# Fitting an antibody to a LuxR-type helix-turn-helix protein

The surface this antibody Fv covers, on a bacterial HTH luxR-type domain-containing protein, is mostly helical and mixes hydrophobic side chains with charged ones. The light chain (LC) lies along a helix near the N-terminus, while the heavy chain (HC) mainly covers a later loop and helix.

Target: MQYKNKLKHINIKNGILLLAEKFNLTLSEKKVIYYIAAGLSVKSCSNLLDRNIKTISTQKRSAYRKMAITTDVELIHLMLTEFSISIEIT

Starting Fv: VH: EVQLVQSGAEVKKPGESLKISCKGSGYTSTNYNVGWVRQMPGKGLEWMGMIYFGFGRAYYSEKFKVQVTISADKSISTAYLQWSSLKASDTAMYYCARTSFGKFFYMDYWGQGTLVTVSS VL: DIVMTQTPLSLSVTPGQPASISCRSSQSLLDSLGKTLLHWYLQKPGQSPQLLIYEVSNRFSGVPDRFSGSGSGTDFTLKISRVEAEDVGVYYCMQSLRLPYTFGQGTKVEIK

Computed backbone of the complex, before any changes:
């Protein structure tokens, strides 16, 4: 029980699934913001998803516009506020 | 106790500006969003948008996006709904509401409402 | 936007009799985590809306057990086993799966 509280963390996959549903993100947008939330740079996403850097940046910007956020810190904050409470219940 | 207290009723003329408030107490305001809901006379409920209290950014329903401004002052746990130029069609009851656990599940606690009347 | 449709729009009930209100959504309200994000609100005359049932069937704190919710996917029902005078008002279903959140048209419940 105590280790569950210490291991309380964002389930990034579930957080992104919930946000994608709420804000009607495309599959491409969802994939990009998943890796951004996991700490990857746009360059790293470009390599991982085999898309050019401009495409990744455009998809990230489009997703952020739909969610009414502008920064990676704001994305993390949304996920923390949505999931830290849900994880705590389990 | 969780409470949302709204500013008092307003009687205005077309073209005037207005800013109404919703102050939350009994909870940590930065852990929740505040939504705004319109009810026109004799009509149902319409969700207008919400404010991310932590960022001070608003999400708008497309219907209301250019008609109102939603803002917040997190230092006093207060959300605002604002018009730059009222129309007679803005006559309605306006409610604020807080989300439940997390910001995106359901609205659990509501303010008492602010009646806005716009008439010549 | 997800369209929420309630039937009936008005309901007149003899005290002590059951009441049933239907709500249909234009798409499934099941989220990726297995929750169904359909909620019921009651607005009593002259009052703010109040949460009655969340996530289809969970009664909010202080809500009497004569209120029950059921359904799945796109079809949902609110039942009042025995209507009392204090139950008069307008009942709304609401979805919170996707923004913008949307309400049904409301069902006005009156006592005969």

All structures and binding outcomes here are computational estimates, and none has been measured. Numbering is sequential along each chain, and residues without an HC or LC label belong to the target. Each mutant is compared with the template, the best design so far.

## 1. HC Y52K, HC Y59M, LC S96I, LC R98E

HC Y52 hydrogen-bonds to the M67 backbone and touches L78, and HC Y59 rests against F23. LC S96 and LC R98 hydrogen-bond to K22 and E21, respectively. Predicted binding is much weaker. No reliable pose emerges, so the loss cannot be traced to particular contacts.

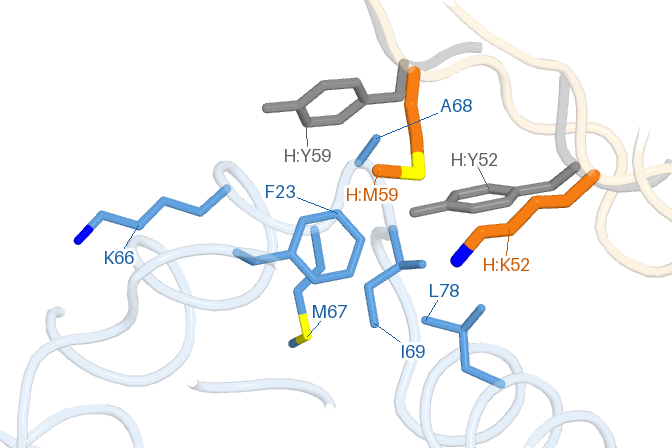
HC Y52K and HC Y59M overlaid on the template pose near F23, M67 and L78, with old side chains gray, new ones orange and target residues blue. These views use one predicted model apiece and draw its polar contacts as dashes; the text counts only contacts that most of the models share.

## 2. HC N33Y

HC N33, in CDR-H1, has no consistent target contact. Predicted affinity decreases. The tyrosine only grazes L78, while HC Y52 loses its packing against L78 and HC R57 against E74. The larger ring may disturb its neighbors.

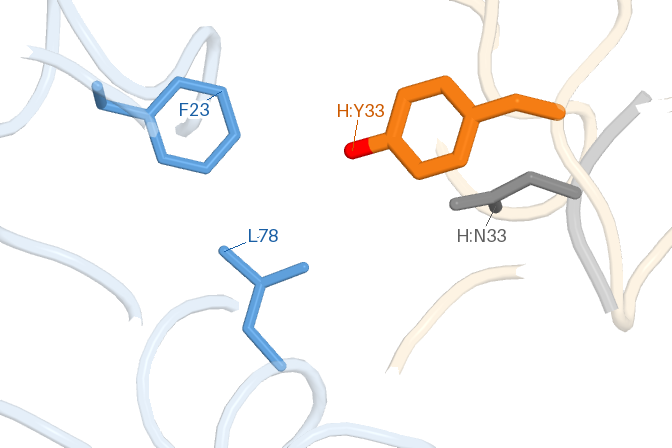
HC N33Y beside F23 and L78.

## 3. LC L97Y

LC L97, in CDR-L3, brushes E21 and K22. The mutant is predicted to bind better and becomes the template. Tyrosine packs against E21, probably because its longer, flat side chain covers surface that leucine hardly reaches.

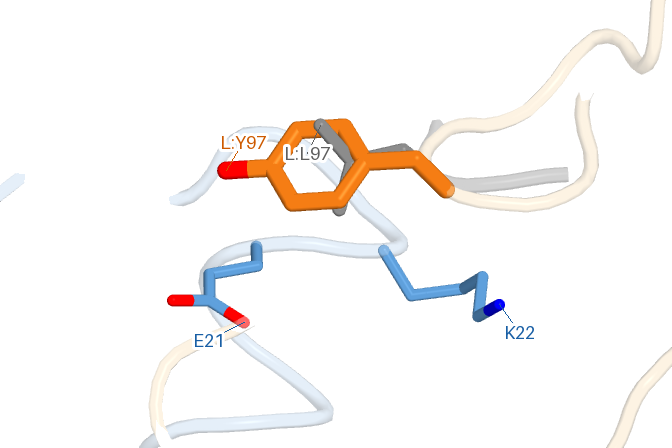
LC L97Y beside E21 and K22.

## 4. HC A58I

HC A58, in CDR-H2, makes glancing contact with A68. Predicted affinity is essentially unchanged, and the template stays. Isoleucine engages A68 no further, and neighboring gains and losses appear to cancel.

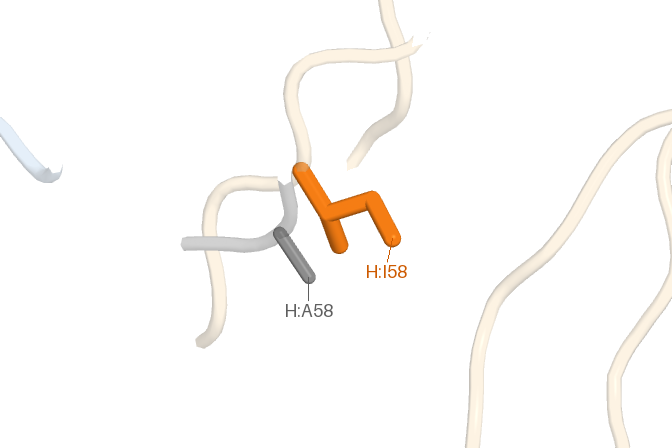
HC A58I, with no target residue close enough to draw.

## 5. HC N33Y

In the current template, HC N33 hydrogen-bonds to E82. The edit is expected to reduce affinity here too. Tyrosine keeps that bond and adds packing against E82, so its contacts do not explain the result, although LC R98 loses a hydrogen bond to N24.

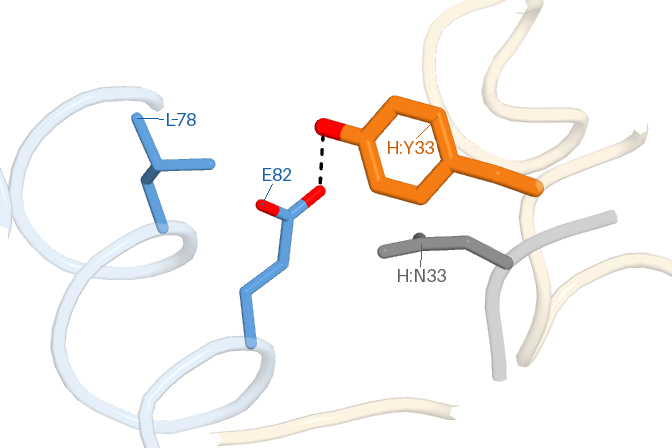
HC N33Y beside L78 and E82.

## 6. HC F55Y, HC R57Y, LC L37Y, LC R98S

HC F55 covers I69, E74, H77 and L78, while HC R57 hydrogen-bonds to T70 and salt-bridges E74. LC L37 grazes K22, and LC R98 bonds to E21 and N24. Predicted affinity decreases sharply, with no dependable pose. Removing both arginines' polar contacts may contribute.

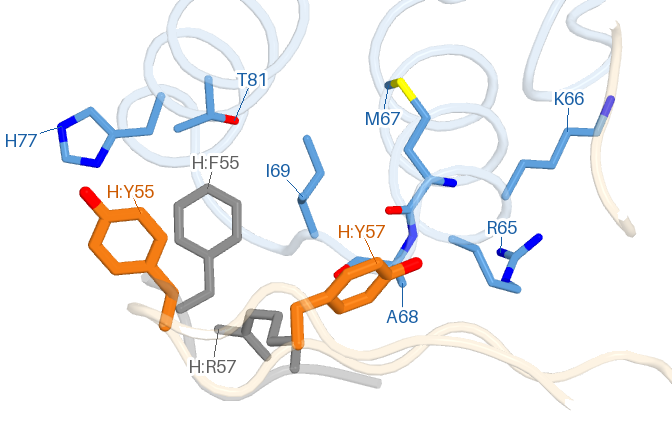
HC F55Y and HC R57Y overlaid on the template pose near M67, I69 and H77.

## 7. HC F55N, HC R57N, LC S32Y, LC R98W

HC F55 and HC R57 both meet E74. LC S32 touches L17 and, like LC R98, hydrogen-bonds to E21. This mutant is predicted to bind far more weakly, and its placement is uncertain. The asparagines may be too short to replace the old contacts, or the aromatics too bulky.

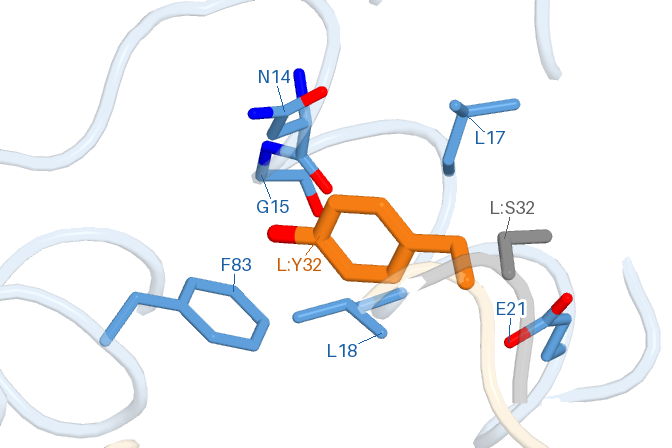
LC S32Y overlaid on the template pose near L17, L18 and E21.

## 8. HC F55K, HC Y59V, HC G102V, LC L99D

HC F55 sits against I69 and L78, HC Y59 and LC L99 touch F23, and HC G102 bonds backbone to backbone with E82. Predicted binding is far weaker. No convincing complex forms, plausibly because charges replace two hydrophobic contact residues.

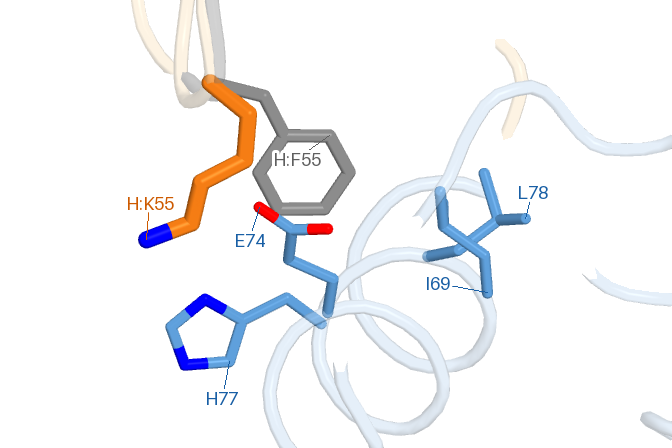
HC F55K overlaid on the template pose near I69, E74, H77 and L78.

## 9. HC Y59Q, HC F101Y, HC G102I, LC R98L

HC Y59 contacts F23 and A68, HC F101 skims E82, HC G102 bonds to E82, and LC R98 to E21 and N24. Together the edits are expected to reduce affinity greatly. Without a trustworthy pose, crowding at the former glycine is only one possible cause.

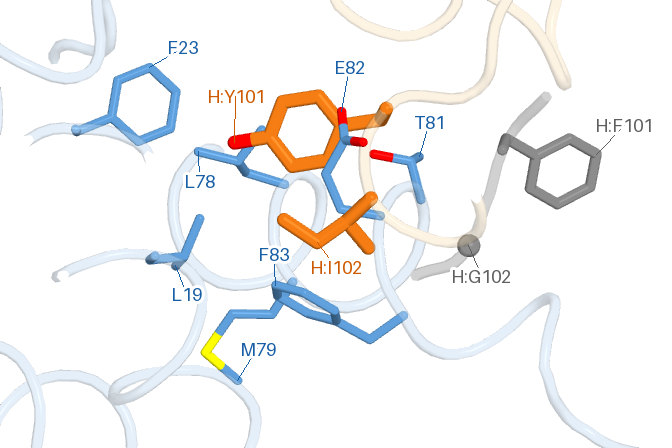
HC F101Y and HC G102I overlaid on the template pose near L78, T81 and E82.

## 10. HC F101L, HC F104P, HC F105L, LC L99F

In CDR-H3, HC F101 skims E82, HC F104 has no stable contact, and HC F105 leans on K22. LC L99 touches F23 and bonds to the K22 backbone. Predicted affinity increases, and all four edits enter the template.

HC L101 now packs against L78 and E82, with a backbone hydrogen bond to E82. HC P104 makes no lasting contact, HC L105 eases away from K22, and LC F99 adds packing there. A slimmer CDR-H3 may settle closer to the target, but no single edit can take the credit.

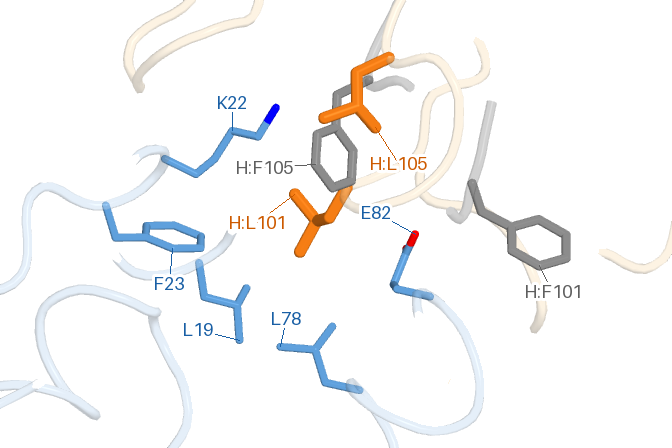
HC F101L and HC F105L near K22, L78 and E82, with the old binder overlaid on the new pose.

## 11. HC F55H, HC Y59E, HC G102I, LC R98N

HC F55 lies against I69, E74 and H77, and HC Y59 against F23 and A68. HC G102 and LC R98 hydrogen-bond to E82 and E21, respectively. The mutant is predicted to bind much worse, leaving the pose unresolved. Lost hydrophobic packing and added bulk in CDR-H3 could both matter.

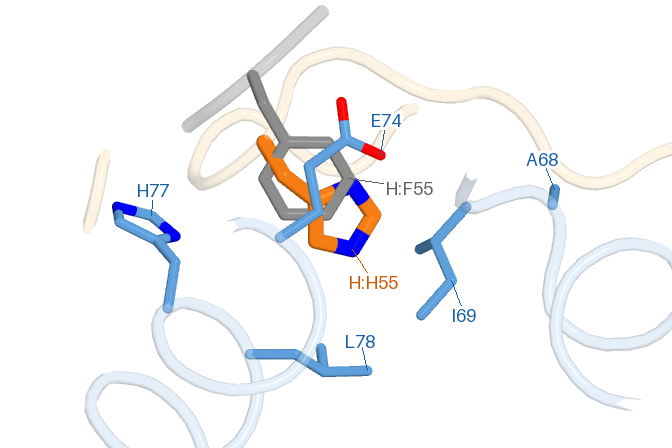
HC F55H overlaid on the template pose near I69, E74 and H77.

## 12. HC F55L, HC S100D, HC L101I, LC Y101H

HC F55 contacts I69, E74 and H77, HC S100 grazes E82, HC L101 meets L78 and E82, and LC Y101 rests on K22. Predicted binding is weaker.

HC L55 trades I69 for L78, HC I101 moves to T81, and LC H101 scarcely reaches K22. HC D100 finds no partner, perhaps repelled by E82. HC Y52 also loses its M67 bond, suggesting a generally looser fit.

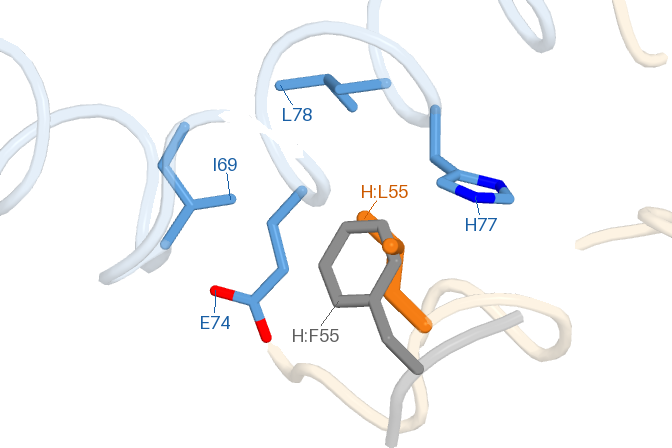
HC F55L beside I69, E74, H77 and L78.

## 13. LC Y97L

LC Y97 packs against E21, and this edit restores the starting leucine. Predicted affinity decreases steeply. Leucine only brushes E21 and K22, the pose shifts, and HC N33 and HC Y52 lose their hydrogen bonds. The tyrosine seems to help position the whole Fv.

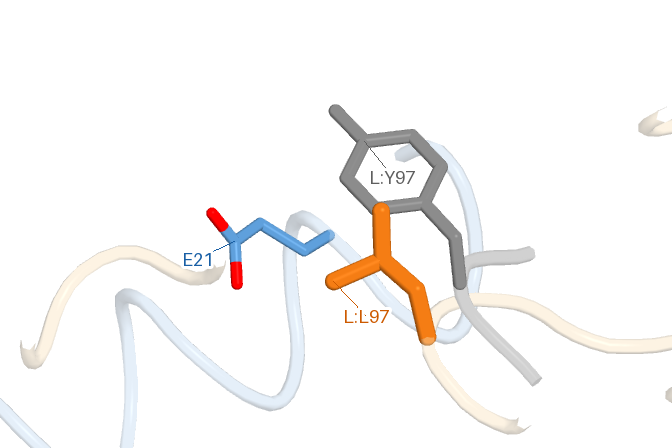
LC Y97L beside E21.

## 14. LC F99L

LC F99 touches K22 and F23 and bonds to the K22 backbone. This edit also restores a starting leucine. The mutant is predicted to bind more tightly and becomes the template.

Leucine keeps those contacts, while HC L101 gains a backbone hydrogen bond to K22 and HC K103 a salt bridge with E82. The smaller residue may leave room for CDR-H3, which suggests that mutant 10 owed its gain to the HC edits as a group.

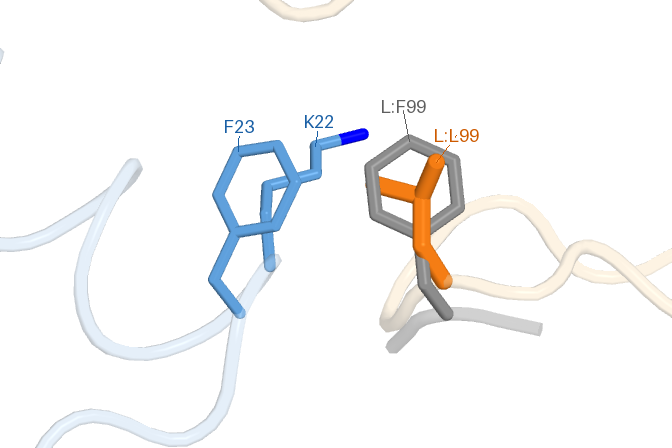
LC F99L beside K22 and F23.

## 15. HC R57Y

HC R57 lies along I69, T70 and E74, hydrogen-bonding to T70 and salt-bridging E74. The edit is expected to reduce affinity greatly. Tyrosine instead meets the M67 backbone, A68 and L78, and in the shifted pose HC Y52 loses M67 and A68. Arginine's charge and reach probably keep CDR-H2 in register.

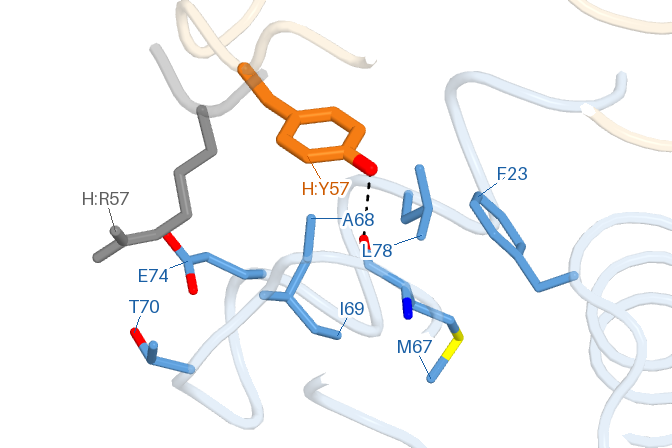
HC R57Y among M67, A68, T70, E74 and L78.

## 16. HC G54T, HC R57I, HC Y106D, LC L33V

HC G54 grazes H77, HC R57 holds T70 and E74, HC Y106 hydrogen-bonds to K22, and LC L33 touches N14 and L18. Predicted binding is much weaker, with no credible pose. Given mutant 15, losing the arginine is a likely contributor.

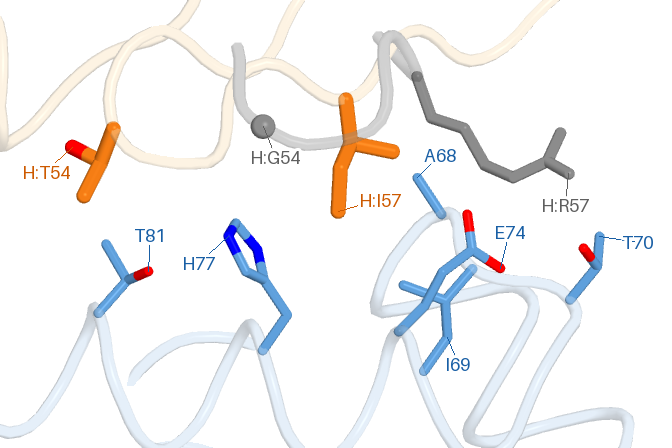
HC R57I and HC G54T overlaid on the template pose near T70, E74 and H77.

## What the predictions favor

The best design is mutant 14, which carries HC F101L, HC F104P, HC F105L and LC L97Y. It is predicted to bind far better than the starting Fv.

Final Fv: VH: EVQLVQSGAEVKKPGESLKISCKGSGYTSTNYNVGWVRQMPGKGLEWMGMIYFGFGRAYYSEKFKVQVTISADKSISTAYLQWSSLKASDTAMYYCARTSLGKPLYMDYWGQGTLVTVSS VL: DIVMTQTPLSLSVTPGQPASISCRSSQSLLDSLGKTLLHWYLQKPGQSPQLLIYEVSNRFSGVPDRFSGSGSGTDFTLKISRVEAEDVGVYYCMQSYRLPYTFGQGTKVEIK

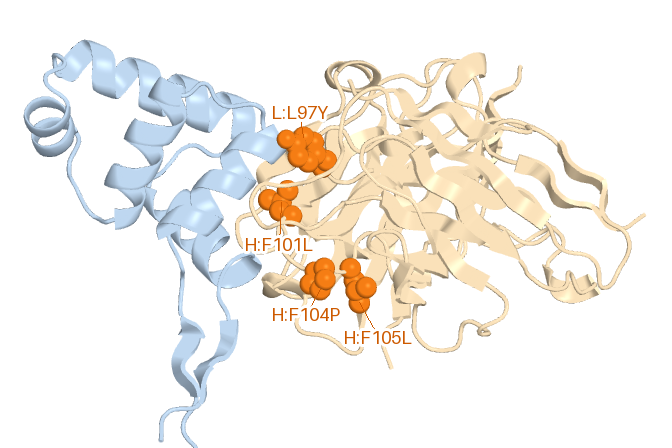
The final complex, with the target pale blue, the binder pale orange and side chains that differ from the start as orange spheres.

Along E21, K22 and F23, the predictions favor tyrosine over leucine at LC 97, but leucine over phenylalanine at LC 99. Hydrogen bonds from LC S32, LC S96, LC R98 and HC Y106 support this side.

From M67 to L78, they favor arginine at HC 57 to pair with T70 and E74, surrounded by aromatics at HC 52, HC 55 and HC 59. Around E82, they favor a compact CDR-H3 with HC L101, HC G102, HC P104 and HC L105, plus the positive charge of HC K103. The case for these aromatic and CDR-H3 residues rests on modelled contacts and combined edits, so it is less certain.

The predictions argue against tyrosine at HC 33 or HC 57, and against replacing several established contacts at once, particularly with charges facing F23, I69 or L78.